The binder covered a surface of 4-hydroxyphenylpyruvate dioxygenase made of an exposed β-strand, the loop that follows it and a neighbouring helical face rich in small nonpolar residues. The structures and every shift in binding described here were predictions, not measurements.

Target sequence: MEAVAAPDGTELFFCATERPGLPDWRADFENVGGAGPDAENDGGLRIDHLSLTQPWHQFDEAALFHRAVLGLRSQGSVDVADPYGLLRSRAVSTDDGAVRIVLAVGAAPVDDTAHAQHIALATDDVVAAARDHRAAGGELLPIPANYYDDLAARHEFADGELETYRELGILYDRDAHGTFRHCYTLTVGRVFFEVVQRDGGYRGYGAANAPVRLAAQHTVRGFTGG

Starting minibinder, 93 residues: GFSSDGDLIIRIKTDDYDVYLRIEPDGDYELRVDQPINPDTIFWVMVEITPDDDPGDYHVTLTIYRFDKDGDFYLLEEVRIRFKDGEFYVKYV

A model of the two together, with the target as the first chain:
Amino acid sequence: MEAVAAPDGTELFFCATERPGLPDWRADFENVGGAGPDAENDGGLRIDHLSLTQPWHQFDEAALFHRAVLGLRSQGSVDVADPYGLLRSRAVSTDDGAVRIVLAVGAAPVDDTAHAQHIALATDDVVAAARDHRAAGGELLPIPANYYDDLAARHEFADGELETYRELGILYDRDAHGTFRHCYTLTVGRVFFEVVQRDGGYRGYGAANAPVRLAAQHTVRGFTGG
Amino acid sequence: GFSSDGDLIIRIKTDDYDVYLRIEPDGDYELRVDQPINPDTIFWVMVEITPDDDPGDYHVTLTIYRFDKDGDFYLLEEVRIRFKDGEFYVKYV
């Protein structure tokens, strides 16, 4: 299987999975759990989107590559600034949302090659997924408690709903089409995970919550990495 | 406000920060944030642009957050902007 290298060094493999007579890339891997090869389709988490960190000086080329080579369409942009630098992101996707990619660059140019990437996993029930993660020994990114005070002032929630979100670090957003609930794991190496519940046709990526997520990650780094 | 070439300019200046946002009708924008280095407080500024259903229309949200070293995080300002049918509409929230 040949690969195409994206500007950030990511290798992209094009696979004809499900074609008779061609190798299935999944055959190179051994199942180590109780789930079969197709468990993803039968009730597992699905990929919602990827957030790919780009070197600062290659950000424009990466955006062009994903649009021109992969045929993805622009879905919006987010910039977040603080006194030390700028986090910049651009979202691209297929028209049907089957493939969604966020291209991101952050921090000053001196430290731009060591950014965390993340994988967002779609679920129908983010509370259950968050609880399963913790029951398996995983950690969730804690969110500042006053975020939930602000949510309560701006939206209506069922009794106990916000208390559950605060406990599990679940963030909330709404657009003209629907709602978005998401939470994050802690960063391991250069990767963290996001768990996402989209309802009602919500189209965004939770951008309104990006600053609070960044602040929460900053706080955790101060505790553990100093 | 507006500039003479149809751009929208939003500036939010306080004793703590000076935020300048210029948006062109095609959705290109420039964000500048000046704030003093303060070991106890960070002001985070976000701009989000999302396309609307009709081609060429879009929404912009400008938000300003305060993050204190205590771990507290506050939304201070929210400006919602819609570009529709060639015109900007601005709402301060």
């Amino acid at each position: 299987m040949e690969a195409v290298a994206a500007p950030d060094g990511t290798e992209l493999f094009f696979c004809a999975t499900e074609r008779p007579g061609l190798p299935d890339w999944r055959a190179d891997f051994e199942n180590v759990g109780g789930a079969g090869p197709d468990a993803e389709n039968d009730g597992g988490l699905r990929i919602d989107h990827l957030s790919l960190t780009q070197p600062w000086h290659q950000f424009d080329e990466a955006a062009l590559f994903h649009r021109a080579v992969l045929g993805l369409r622009s879905q919006g942009s987010v910039d977040v600034a603080d006194p030390y630098g700028l986090l910049r992101s651009r979202a691209v996707s297929t028209d049907d949302g089957a493939v969604r990619i966020v291209l991101a660059v952050g921090a000053a140019p001196v430290d731009d090659t060591a950014h965390a990437q993340h994988i967002a996993l779609a679920t129908d029930d983010v509370v259950a997924a968050a609880r399963d993660h913790r029951a398996a020994g995983g950690e969730l990114l804690p969110i500042p408690a006053n975020y939930y005070d602000d949510l309560a002032a701006r939206h209506e929630f069922a009794d106990g709903e916000l208390e559950t979100y605060r406990e599990l670090g679940i963030l909330y957003d709404r657009d003209a089409h629907g709602t978005f609930r998401h939470c994050y794991t802690l960063t391991v190496g250069r990767v963290f995970f996001e768990v996402v519940q989209r309802d009602g046709g919500y189209r965004g990526y939770g951008a309104a919550n990006a600053p609070v997520r960044l602040a929460a990650q900053h706080t955790v780094r101060g505790f553990t990495g100093g | 406000g507006f500039s003479s070439d149809g751009d929208l300019i939003i500036r939010i200046k306080t004793d703590d920060y000076d935020v300048y946002l210029r948006i062109e009708p095609d959705g290109d924008y420039e964000l500048r944030v000046d704030q003093p280095i303060n070991p106890d407080t960070i002001f985070w500024v976000m701009v989000e642009i999302t396309p609307d259903d009709d081609p060429g229309d879009y929404h912009v949200t400008l938000t300003i957050y305060r993050f204190d070293k205590d771990g507290d995080f506050y939304l201070l300002e929210e400006v919602r902007i819609r570009f529709k049918d060639g015109e900007f509409y601005v709402k301060y929230v």

In the starting model, the binder's fifth strand paired with the target strand through backbone hydrogen bonds, while its fifth, sixth and seventh strands laid side chains against the helical face. This design was the first running best.

The first trial combined W to K at position 44 with F to Y at position 73. Binder W44 had lain between target V80 and D82 on the strand and P211, L214 and A215 on the helix. Binder F73 had covered target P144, P211, V212 and A215, its backbone hydrogen-bonded to N146. In sum, the pair was a large predicted setback. The binder could no longer be placed reliably. A lysine charge in a mostly nonpolar site is a plausible cause, though the tyrosine may have contributed.

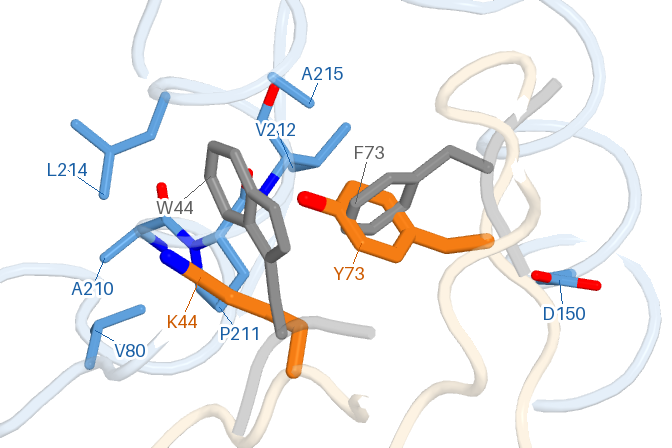
W to K at position 44 and F to Y at position 73, overlaid on the earlier pose, with old side chains gray, new ones orange and target residues, including V80, P211 and A215, blue. The close-ups each come from a single predicted structure, whose polar contacts are dashed; a bond that most other predictions lack is treated as absent in the text.

The second trial made D to E at position 53, a binder loop residue salt-bridged to target R203. Relative to the running best, it was predicted to bind about the same. The glutamate found no lasting partner, suggesting that the bridge was worth little. The substitution was not kept.

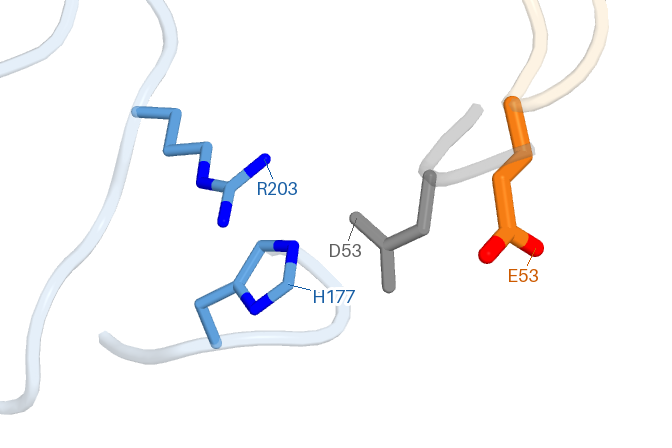
D to E at position 53, with target H177 and R203.

Next came Y to I at position 29 with F to Q at position 67. Binder Y29 had rested against target D79 and hydrogen-bonded to it, and binder F67 had touched target A215. With these substitutions, the binder was predicted to hold the target far less firmly. No dependable complex emerged, and losing either aromatic residue could have been responsible.

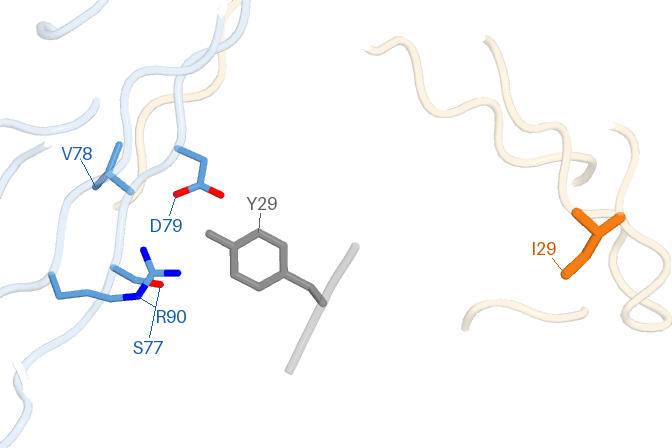
Y to I at position 29, overlaid on the earlier pose near target D79 and R90.

The fourth trial made F to S at position 73, replacing the ring that lay across target P144, P211, V212 and A215. The computed verdict was a setback, and the binder's placement became uncertain. Serine is probably too small and polar to cover that nonpolar patch.

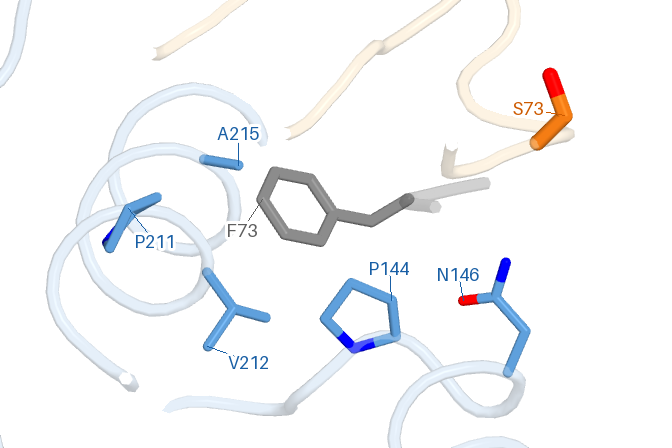
F to S at position 73, overlaid on the earlier pose beside target P144, P211, V212 and A215.

The fifth trial made Q to V at position 35, in a binder loop leaning on target P83. Against the running best, predicted binding was about level, and the glutamine stayed. Valine touched the same proline, so this contact apparently did not need an amide.

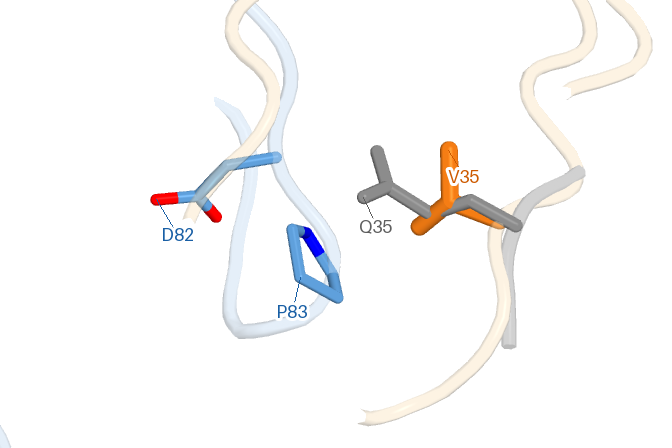
Q to V at position 35, with target D82 and P83.

The sixth trial made E to K at position 78, on the binder's seventh strand, where the glutamate had no persistent contact with the target. With this charge reversal, the modelled binder held on about as firmly. Lysine also stayed clear of the target, which likely explains the indifference, and it was not retained.

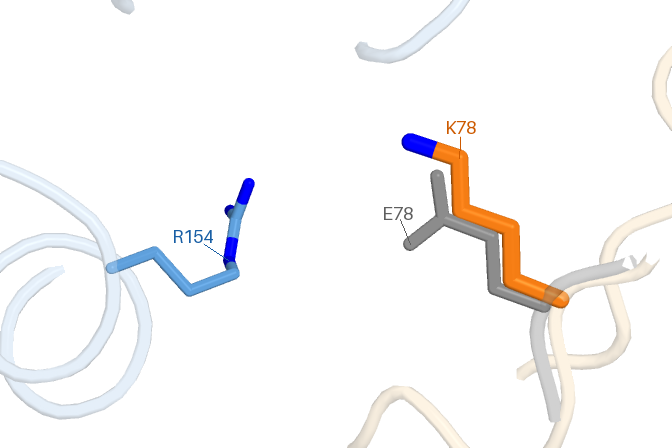
E to K at position 78, with target R154.

The seventh trial joined V to I at position 47 with F to R at position 67. Binder V47 had paired its backbone with target D79, while binder F67 had met target A215. Overall, this was a large predicted setback, leaving no trustworthy binding mode. Arginine seems a poor partner for an alanine methyl group, but the bulkier isoleucine could not be cleared of blame.

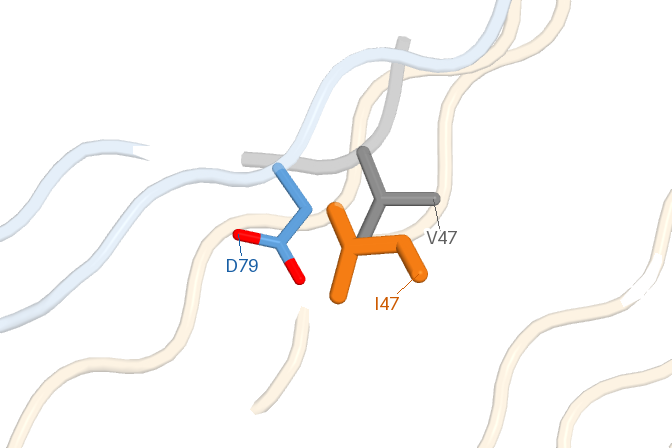
V to I at position 47, with target D79.

The eighth trial made only V to N at position 47, the backbone partner of target D79. Relative to the running best, the variant was predicted to bind far worse, and its position on the target was unresolved. Asparagine offers the same backbone groups, so the contacts alone do not explain this. It favors β-structure less than valine does and may have unsettled the pairing strand.

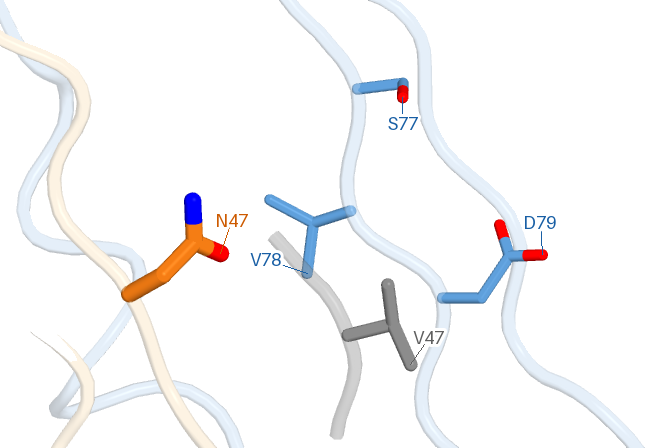
V to N at position 47, overlaid on the earlier pose along target S77, V78 and D79.

The ninth trial combined Q to K at position 35, which had touched target P83, with F to N at position 73, which had covered the patch around target P211. With both, the binder was expected to hold the target less firmly. No clear arrangement emerged. The result resembled that for serine at position 73 and fits a need for nonpolar bulk there, although the lysine's share is unknown.

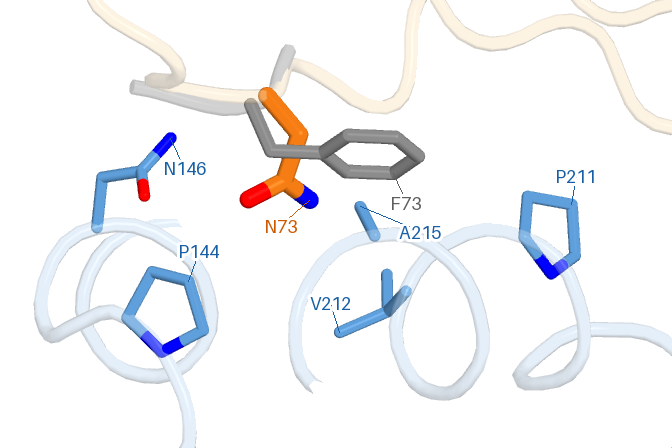
F to N at position 73, with target P144, N146, P211, V212 and A215.

The tenth trial made V to I at position 45, whose backbone was hydrogen-bonded to target A81. The prediction amounted to a neutral change, and valine remained. Isoleucine preserved the bond, as might be expected of another β-branched residue at home in a strand.

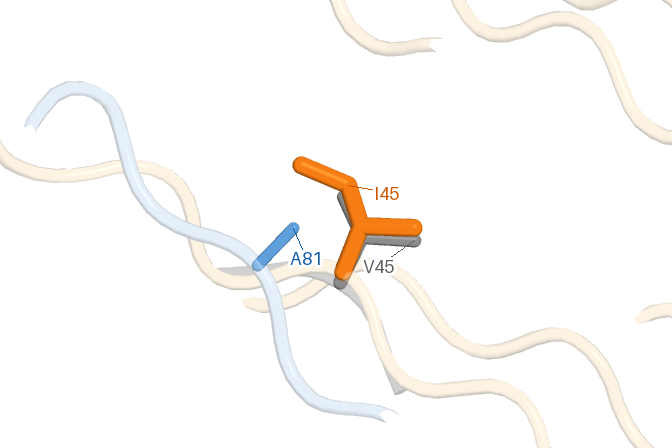
V to I at position 45, with target A81.

The eleventh trial made M to H at position 46. The methionine had reached between target V78 and V80 on the strand and A207 and P211 on the helical face. Compared with the running best, this variant was expected to bind worse. It could not be positioned with confidence, perhaps because a rigid, polar ring fits that groove less well than a flexible, nonpolar chain.

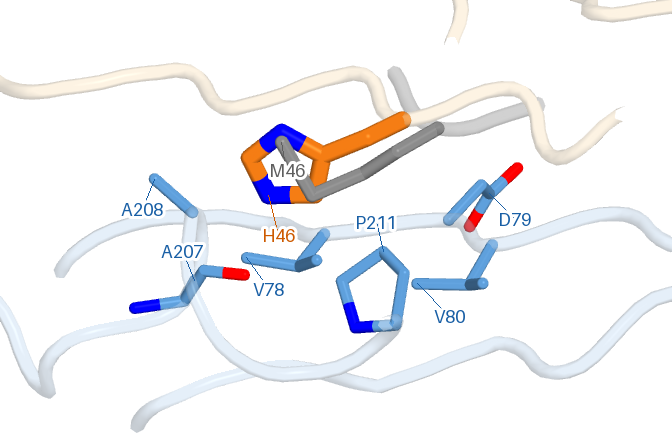
M to H at position 46, among target V78, V80, A207 and P211.

The twelfth trial paired F to D at position 43 with E to L at position 48. Binder F43 had only grazed target A81, D82 and P83, and binder E48 had lain against target V78 and A207. With these substitutions, the binder was predicted to hold the target far more firmly, and it became the running best. Binder D43 remained peripheral, while L48 settled against target V78 and A208. Elsewhere, binder I42 reached target H218, and binder Y65 lost its hydrogen bond to the backbone of target A208. Replacing a carboxylate with leucine on a nonpolar surface is an attractive explanation, but neither substitution was tested alone.

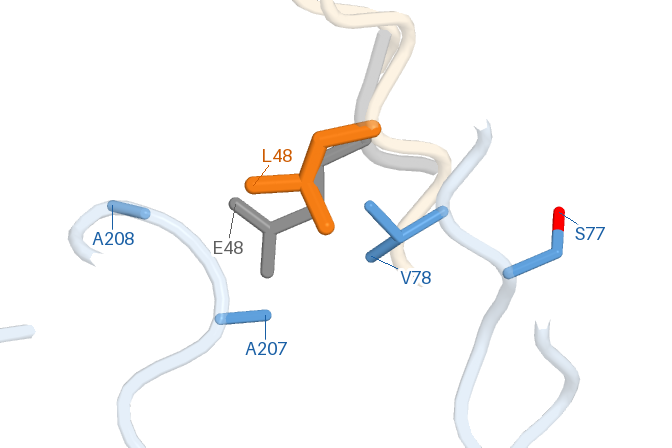
E to L at position 48, with target V78, A207 and A208.

On that new background, the thirteenth trial made Q to M at position 35 and W to Y at position 44. The glutamine had touched target P83, and the tryptophan had spanned the target's strand and helix. Taken together, they were a large computed setback. With no reliable complex to inspect, this trial alone could not apportion the loss.

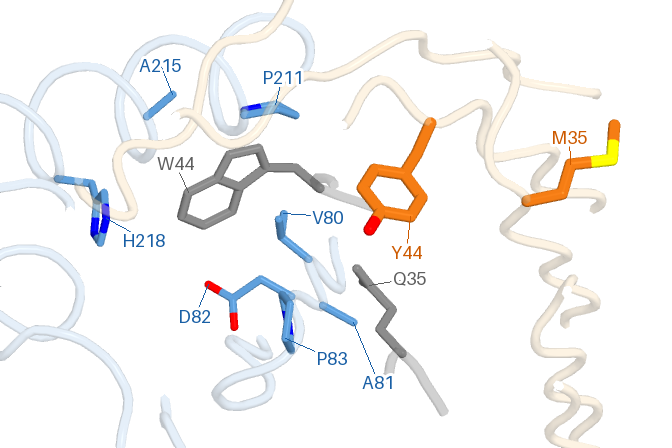
Q to M at position 35 and W to Y at position 44, overlaid on the earlier pose near target V80, P83, P211 and A215.

The fourteenth trial made D to Y at position 43, at the fringe of target A81 to P83, and L to Q at position 48, which had met target V78 and A208. Relative to the running best, it was predicted to bind worse. Binder Y43 still only brushed the target, while Q48 lay against target V78 and A207. Both polar residues tried at position 48 thus belonged to designs predicted to be weaker, which fits a preference for leucine. Both designs also had an aromatic residue at position 43, however, so the aspartate may have mattered too.

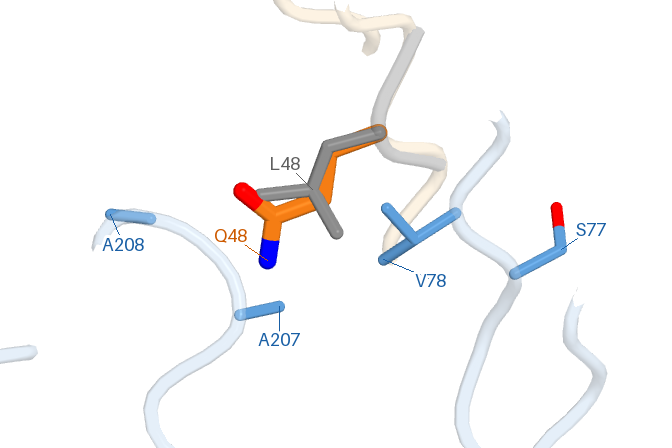
L to Q at position 48, with target V78, A207 and A208.

The fifteenth trial made W to Y at position 44 by itself, where tryptophan had contacted target V80, D82, P211, L214 and A215. With tyrosine, the binder was predicted to hold the target more firmly, and the substitution was kept. Binder Y44 touched the same residues, while binder F67 gained contact with target P144 and binder E78 formed a salt bridge with target R154. The smaller ring may have let the sheet seat more comfortably. In hindsight, the thirteenth trial's loss pointed to methionine at position 35, alone or in combination with the tyrosine.

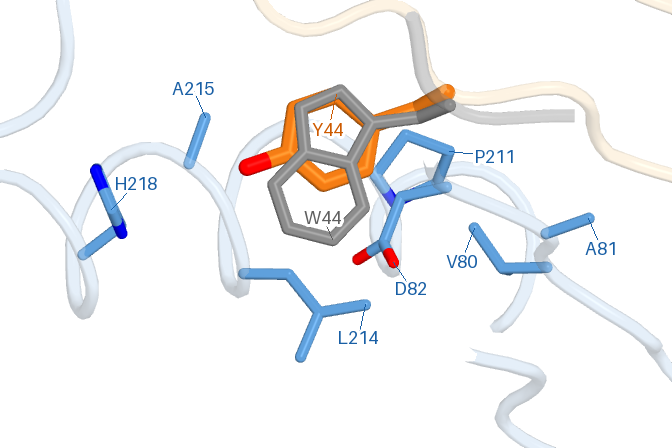
W to Y at position 44, among target V80, D82, P211, L214 and A215.

That variant was the best overall, carrying D43, Y44 and L48, and it was predicted to bind far better than the start.

Final sequence: GFSSDGDLIIRIKTDDYDVYLRIEPDGDYELRVDQPINPDTIDYVMVLITPDDDPGDYHVTLTIYRFDKDGDFYLLEEVRIRFKDGEFYVKYV

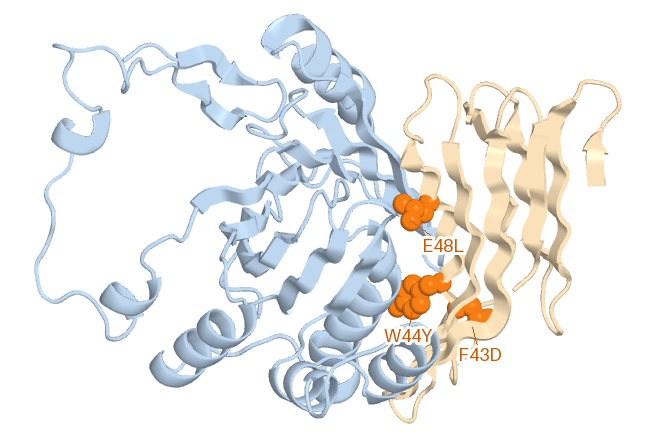
The final complex, with the target pale blue, the binder pale orange and side chains that differ from the start as orange spheres.

For this target, the predictions favored a binder strand whose positions 45, 47 and 49 paired with the backbone of target A81, D79 and S77. Valine or isoleucine served at 45, and valine fared best at 47. The intervening binder side chains filled the largely nonpolar groove between strand and helix: an aromatic ring at 44, tyrosine ahead of tryptophan, then methionine at 46 and leucine at 48, the last accompanied by aspartate at 43. Binder F73 covered the patch around target P144 and P211, and Y29 and F67 seemed worth keeping, though they were changed only in paired substitutions. Binder positions 53 and 78 tolerated the changes tried on the starting design, as 35 tolerated valine. The predictions argued against small polar residues at 73, histidine at 46, asparagine at 47 and methionine at 35 alongside Y44, and more tentatively against charged or strongly polar side chains at 44, 48 and 67.